# Mutational analysis of a minibinder against the RecR Toprim domain

The target was the Toprim domain of RecR from *Chlamydia abortus*, a protein involved in recombinational DNA repair. The site addressed by the 63-residue minibinder comprised a β-strand and neighbouring helical surfaces.

Target sequence: SILCIVATPKDIFSLERSQIFQGHYYVLGALLSPITGRHIDAERMHLLKQRIEFLKPKEIILALDATLEGDATALFLKQELSHSSASVSRLALGLP

Starting binder sequence: MPRMTKSQVRRKIKELIEAHGGDPLFAVPRDLEKDIVRAKIFRQDKDGNVELLEMFDVKLIPQ

Predicted complex (target, then binder):
């Protein structure tokens, strides 16, 4: 089972069209922004971790755009989820 | 498998979304084979979770 973490609901549309992936989705909403200082708060991280415990995926895919915000968010989440039994990997959206 | 035009698919998607209470539902078409589309309707909750509510396969036909 796979859990795909995306920034917005629109990213789900892109992933479904690509036919690469079958699994569950989670929408972060806001990303980390090194420019504006936006953070992912502890409550959001708690909710994400609760969903992971409920689904118990074998693989977590960070399907985030290859932007400054996407890269920063992916790095942060990889660290935050490093103790999970699921493998954590990155799918950089929007690359040629 | 039902046979539908693109217009009929859009209408069915709208009707299913309304039947589930409207926003924030999404339908995401996906081609399985030539002229066969899988439509999925999702609901996103306030906590970021996404649930699959409906899925149907259709054979697209010309209008």
């Amino acid at each position: 089972s796979i859990l795909c973490i995306v920034a917005t609901p629109k990213d789900i549309f892109s992933l479904e069209r690509s036919q690469i992936f079958q699994g569950h989705y989670y929408v972060l909403g806001a990303l980390l922004s090194p420019i504006t200082g936006r953070h992912i708060d502890a409550e959001r991280m708690h909710l994400l971790k609760q969903r992971i415990e409920f689904l118990k995926p074998k693989e977590i895919i960070l399907a985030l755009d290859a932007t400054l915000e996407g890269d920063a968010t992916a790095l942060f989440l990889k660290q935050e989820l490093s103790h999970s039994s699921a493998s954590v990997s990155r799918l950089a959206l929007g690359l040629p | 498998m039902p046979r539908m035009t693109k217009s009929q698919v859009r209408r069915k998607i709208k009707e299913l979304i309304e039947a589930h209470g409207g926003d924030p539902l999404f339908a995401v078409p996906r081609d399985l084979e030539k002229d066969i589309v899988r439509a999925k309707i999702f609901r996103q909750d306030k906590d970021g979770n996404v649930e699959l509510l409906e899925m149907f396969d259709v054979k697209l036909i010309p209008q």

All structures and outcomes were computed rather than measured, with changes in binding inferred from how a structure prediction model rated each variant's interface.

In the starting model, binder Phe26, Val28, Arg30, Asp31 and Lys40 lay along the target segment from Pro9 to Gln19. Binder Phe42 and Val50 rested on target Ile12 and Tyr25, while binder Gln44 and residues 47 to 49 met target Tyr26, Val27, Arg44, Leu47 and Arg51. In each trial, a script mutated the best design so far, termed the template, and the variant was compared with it.

## 1. R30N + G48F

Under R30N + G48F, the interface was predicted to become far weaker. In the template, binder Arg30, in the first strand, lay against target Glu16 and Gln19, and Gly48, in the third, formed a main-chain hydrogen bond with the backbone of target Val27. The variant could not be placed reliably. A phenyl ring may have obstructed the close approach that glycine allowed, although the two mutations were not separated. Neither was kept.

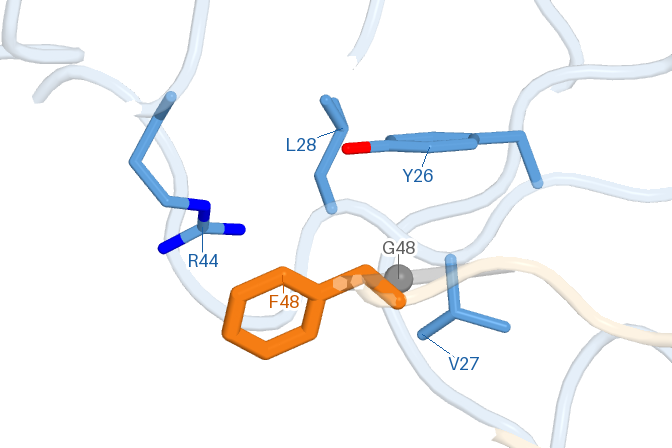
Close-up of G48F near target Tyr26, Val27, Leu28 and Arg44, with the old side chain in gray, the new one in orange and target residues in blue. These views use one predicted model apiece and draw its polar contacts as dashes; the text counts only contacts that most of the models share.

## 2. G48I + N49Q

G48I + N49Q was evaluated for its effect on binding, and the prediction was strongly unfavorable. The pair replaced both the binder glycine bonded to target Val27 and the adjacent asparagine, which leaned on target Arg51. No dependable binding mode emerged, and the template was retained. This second loss involving a bulky residue 48 suggested a need for glycine's small size or backbone freedom, though Gln49 may have contributed.

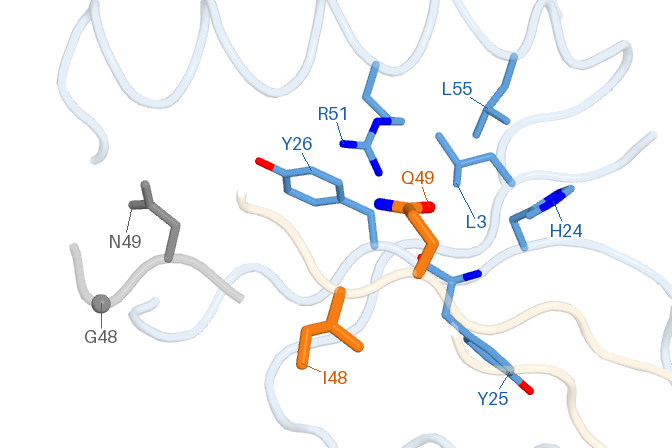
Close-up of G48I + N49Q, with the old binder laid onto the new pose, near target residues including Tyr25, Tyr26 and Arg51.

## 3. R30S + D47Q

The computed effect of R30S + D47Q on binding was neutral. Binder Ser30 only grazed target Glu16 and Arg17, giving up the packing of the longer arginine. In the binder's loop, Gln47 reproduced the contacts of Asp47, resting on target Leu47 and bonding through its backbone to target Tyr26 and Arg44. Binder Asn49 gained a hydrogen bond to target Arg51, which may have offset the lost packing. The template was unchanged.

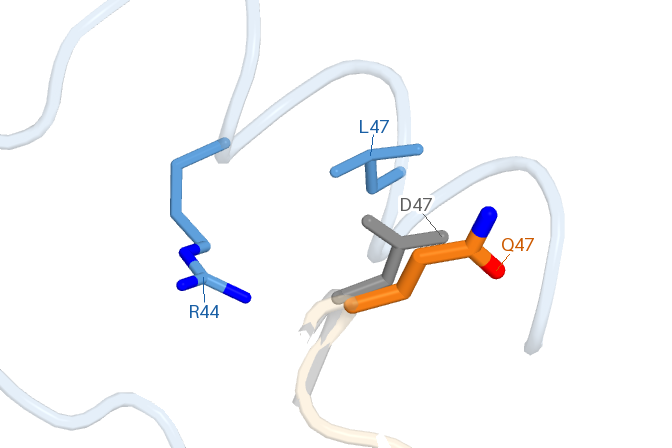
Close-up of D47Q with target Arg44 and Leu47.

## 4. E33A

With E33A, predicted affinity was neither raised nor lowered relative to the template. Neither glutamate nor alanine at this first-strand position contacted the target consistently. Elsewhere, binder Glu51 gained a salt bridge with target Arg51, while binder Phe26 lost its packing against target Pro9. These shifts may have balanced, and the mutation was not adopted.

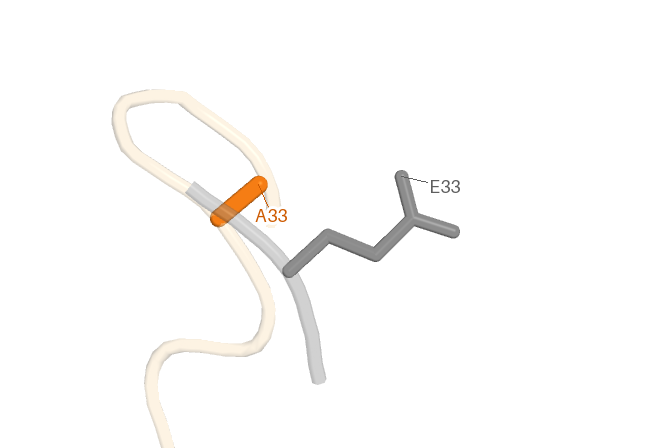
Close-up of E33A, with no target residue near enough to be drawn.

## 5. V28P + P29M

Under V28P + P29M, the modelled interface became stronger. Binder Pro28 occupied the loop position against target Phe13 and Glu16, as valine had. At the start of the first strand, Met29 brushed target Arg17, where proline had brushed both Phe13 and Arg17. The contacts thus did little to explain the gain. Because proline restricts backbone rotation, moving it one residue earlier may have shaped the loop better for the target helix. The double mutant became the template.

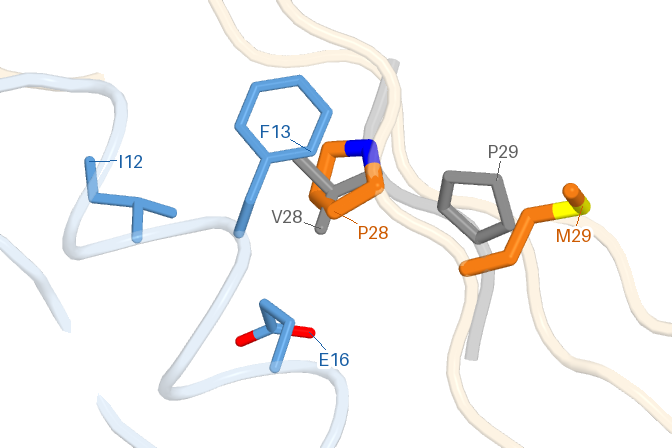
Close-up of V28P + P29M with target Ile12, Phe13 and Glu16.

## 6. Q44F + D47W

Evaluation of Q44F + D47W gave a strongly unfavorable prediction for binding. Binder Gln44, in the second strand, had contacted target Val27, and Asp47 had engaged target Tyr26, Arg44 and Leu47. The variant's position was too uncertain for new contacts to be assigned. Despite the nearby hydrophobic residues, two aromatic side chains may have been too bulky beside the target strand. Both were discarded.

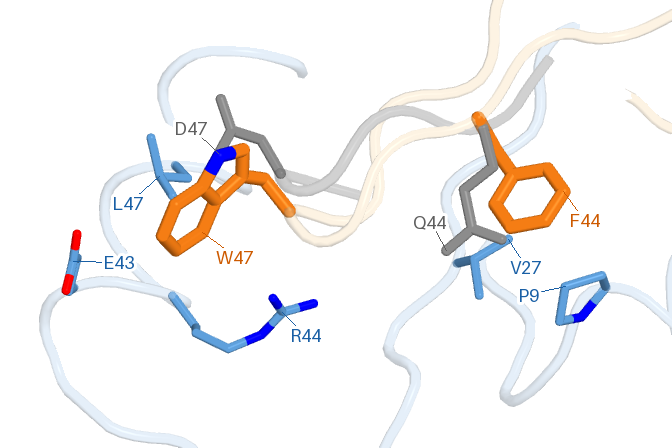
Close-up of Q44F + D47W with target Pro9, Val27, Glu43, Arg44 and Leu47.

## 7. M29L + N49D

The predicted effect of M29L + N49D on binding was strongly negative. In the template, binder Met29 lightly touched target Arg17, and Asn49 lay against target Arg51. Aspartate could in principle complement that arginine, and leucine preserved hydrophobic character, yet no reliable complex was obtained. The former contacts did not account for so large a loss, and the pair was rejected.

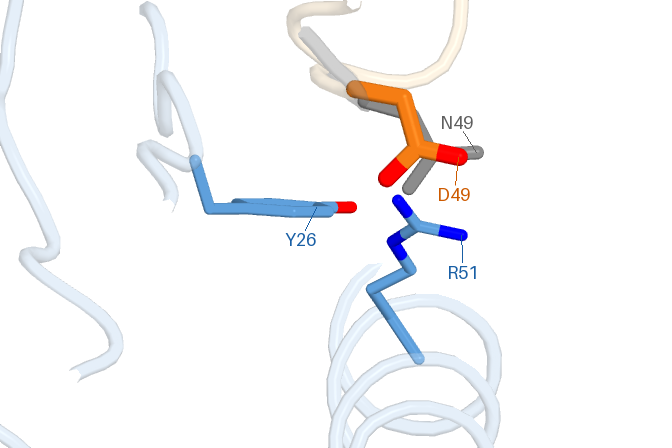
Close-up of N49D with target Tyr26 and Arg51.

## 8. P28V

With P28V, expected affinity fell far below that of the template. The mutation restored the binder's original valine at the position facing target Phe13 and Glu16, and left the binding mode unresolved. Met29 without Pro28 therefore did not sustain the gain of trial 5, perhaps because a segment with proline at neither position was too flexible. Pro28 was retained.

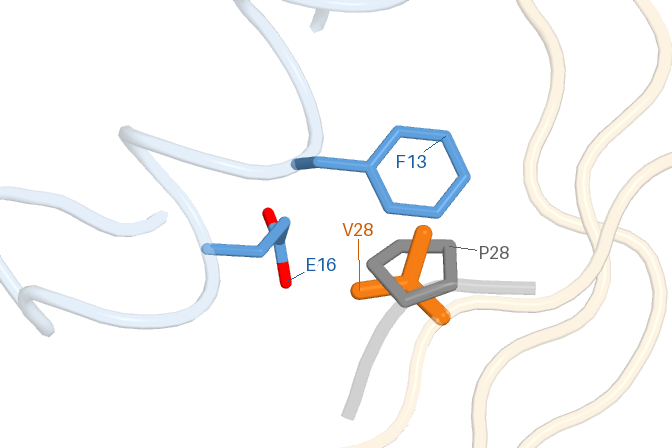
Close-up of P28V with target Phe13 and Glu16.

## 9. R38T + K40N

Under R38T + K40N, the interface was predicted to weaken greatly. Both mutations removed positive charge from the binder's second strand. Arg38 had made no persistent target contact, whereas Lys40 had packed against target Glu16 and formed a salt bridge with it. Short, neutral asparagine could not supply that ion pair, a plausible cause of the loss. However, the variant had no trustworthy placement, and an effect of Thr38 could not be excluded. The template stood.

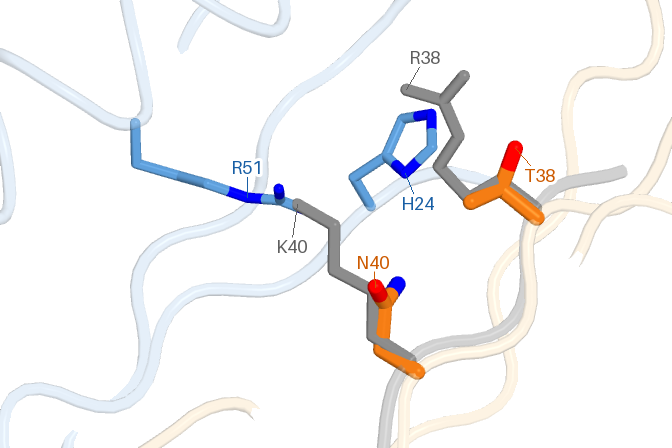
Close-up of R38T + K40N, with the old binder laid onto the new pose, near target His24 and Arg51.

## 10. P28A + R30F

P28A + R30F was assessed for binding, and the computed verdict was strongly unfavorable. Binder Pro28 and Arg30 had together covered target Phe13, Glu16 and Gln19, but their replacements could not be located with confidence. Alanine may have loosened the loop, as proposed for valine, while phenylalanine may have suited the polar Glu16 and Gln19 poorly. Neither was carried forward.

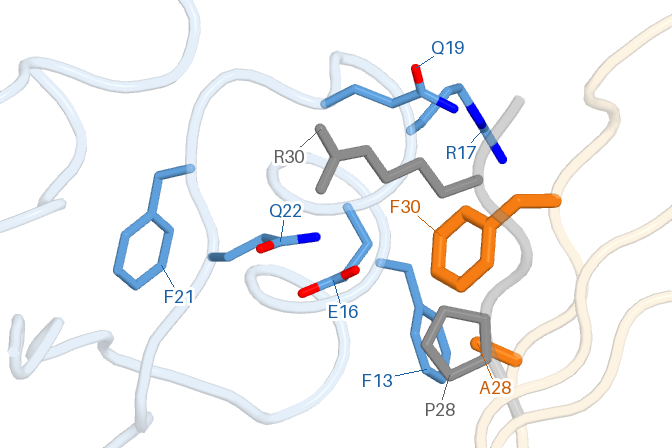
Close-up of P28A + R30F with target residues including Phe13, Glu16, Arg17 and Gln19.

## 11. E18K

The modelled effect of E18K on binding was slightly positive. Residue 18, in the binder's first helix, had no lasting contact with the target before or after the charge reversal. Any benefit was presumably indirect, perhaps through long-range electrostatics or interactions within the binder. Lys18 entered the template.

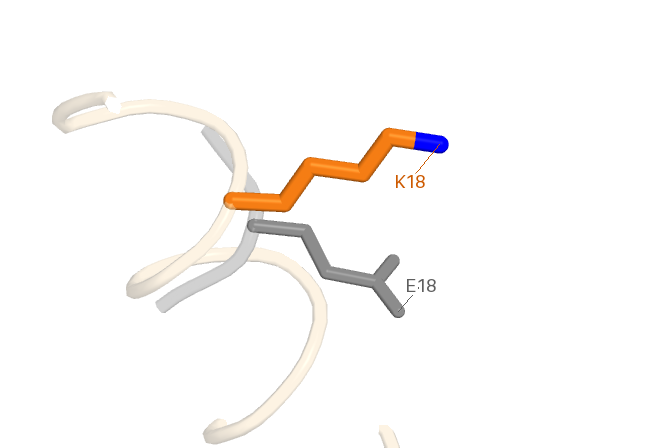
Close-up of E18K, with no target residue close enough to appear.

## 12. R30K + N49D

With R30K + N49D, predicted affinity was lowered. Binder Lys30 preserved the packing against target Glu16 and the hydrogen bond to the target Gln19 backbone that arginine made in this template, but no longer packed against Gln19. Binder Asp49 stayed against target Arg51 and added a salt bridge. That bridge did not yield a net gain, possibly because ion pairs must repay the cost of displacing water. Both variants containing Asp49 had fared poorly, although neither isolated it. The pair was dropped.

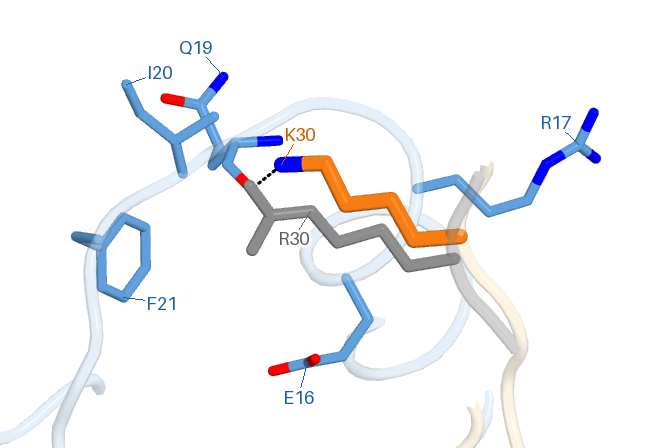
Close-up of R30K with target Glu16, Arg17, Gln19, Ile20 and Phe21.

## 13. D47I

Under D47I, the computed interface became neither stronger nor weaker. This binder loop residue lost its backbone hydrogen bonds to target Tyr26 and Arg44, but isoleucine packed against Tyr26 as well as target Leu47. Nonpolar contact may have compensated for the missing bonds. The template kept Asp47.

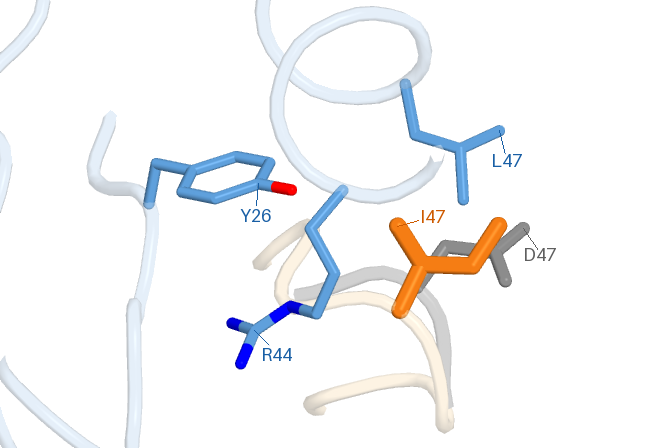
Close-up of D47I with target Tyr26, Arg44 and Leu47.

## 14. P24G + K59E

P24G + K59E was evaluated for its effect on binding, and the prediction was favorable. Binder residues 24, in a loop, and 59, in the third strand, made no sustained target contact in either form, so their contacts offered no explanation. Glycine may have relaxed the loop leading to binder Phe26, or the charge reversal may have helped the fold. Both mutations passed into the template, with their contributions unresolved.

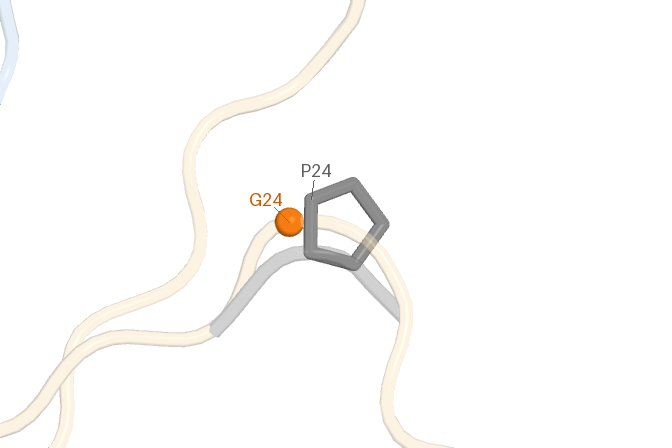
Close-up of P24G, with no target residue within drawing range.

## 15. M29P

The predicted effect of M29P on binding was strongly negative. Binder residue 29 lost its marginal contact with target Arg17, and binder Phe26 lost its packing against target Pro9, Ile12 and Phe13. New contacts of binder Ala27 with target Phe13 and Glu16, and a backbone hydrogen bond from binder Val50 to target Arg51, did not compensate. Consecutive prolines probably redirected the loop, drawing the aromatic ring off its hydrophobic patch. Met29 was retained.

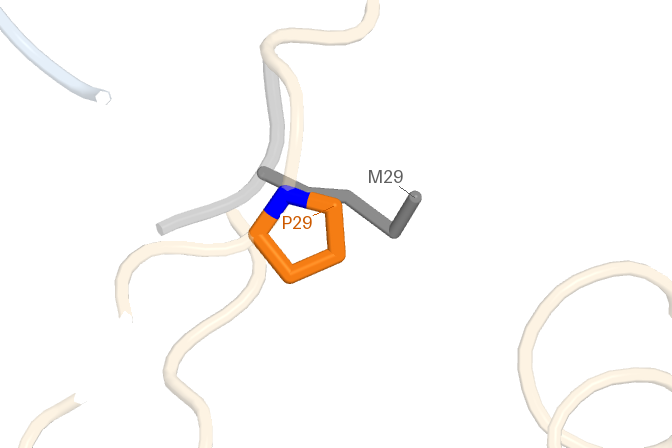
Close-up of M29P, with no target residue near enough to be shown.

## 16. P28V

With P28V, now applied to the template carrying Lys18, Gly24 and Glu59, expected affinity was again greatly lowered. This time the complex could be interpreted. Binder Val28 still met target Phe13 and Glu16, but binder Phe26 lost its packing against target Pro9, and binder Arg30 exchanged packing against target Glu16 for a hydrogen bond to its backbone. Proline therefore seemed to matter by positioning its neighbours, and it was kept.

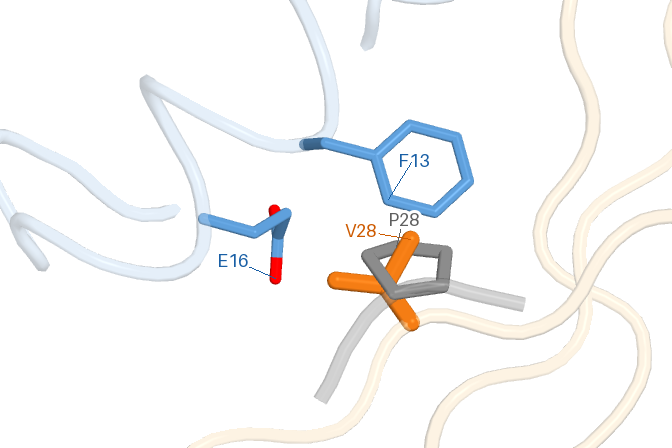
Close-up of P28V beside target Phe13 and Glu16.

## The resulting design and the preferences of the site

The best design arose in trial 14 and carried E18K + P24G + V28P + P29M + K59E. Its predicted binding was far better than that of the starting design, and its interface was modelled with moderate confidence.

Final binder sequence: MPRMTKSQVRRKIKELIKAHGGDGLFAPMRDLEKDIVRAKIFRQDKDGNVELLEMFDVELIPQ

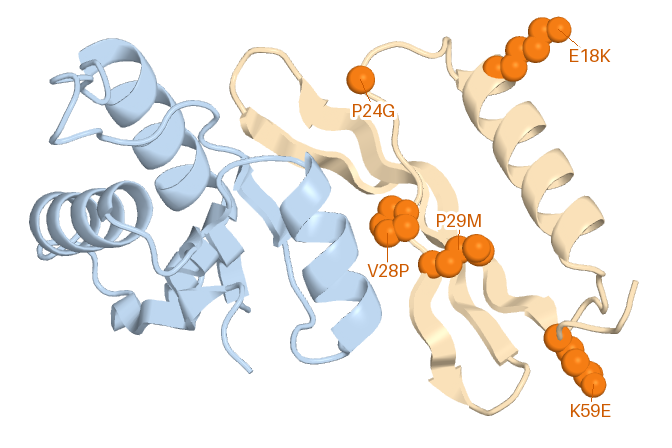
The whole final complex, with the target in pale blue, the binder in pale orange and side chains that differ from the start as orange spheres.

Along the target helix, the predictions favored a loop that held binder Phe26 against target Pro9, Ile12 and Phe13. The best-supported feature was Pro28 followed by Met29, since restoring either original residue caused a large predicted loss. The favored designs also kept a long, positive side chain, binder Lys40, opposite target Glu16. Binder Arg30 and the Asp31 backbone engaged target Gln19, although Ser30 was tolerated alongside Gln47.

At the target strand, hydrophobic binder Phe42 and Val50 covered target Tyr25 and the nearby Ile12. Like Phe26, they were never mutated, so their importance was inferred from contacts alone. The predictions favored keeping binder Gly48 and Gln44 against target Val27, and neutral Asn49 against target Arg51, while binder position 47 accepted aspartate, glutamine or isoleucine.

The changes most clearly disfavored were valine at binder position 28 and a second proline at 29. On the weaker evidence of paired mutations, the predictions also argued against bulk at 48, aromatic residues at both 44 and 47, aspartate at 49 and removal of the charge at 40.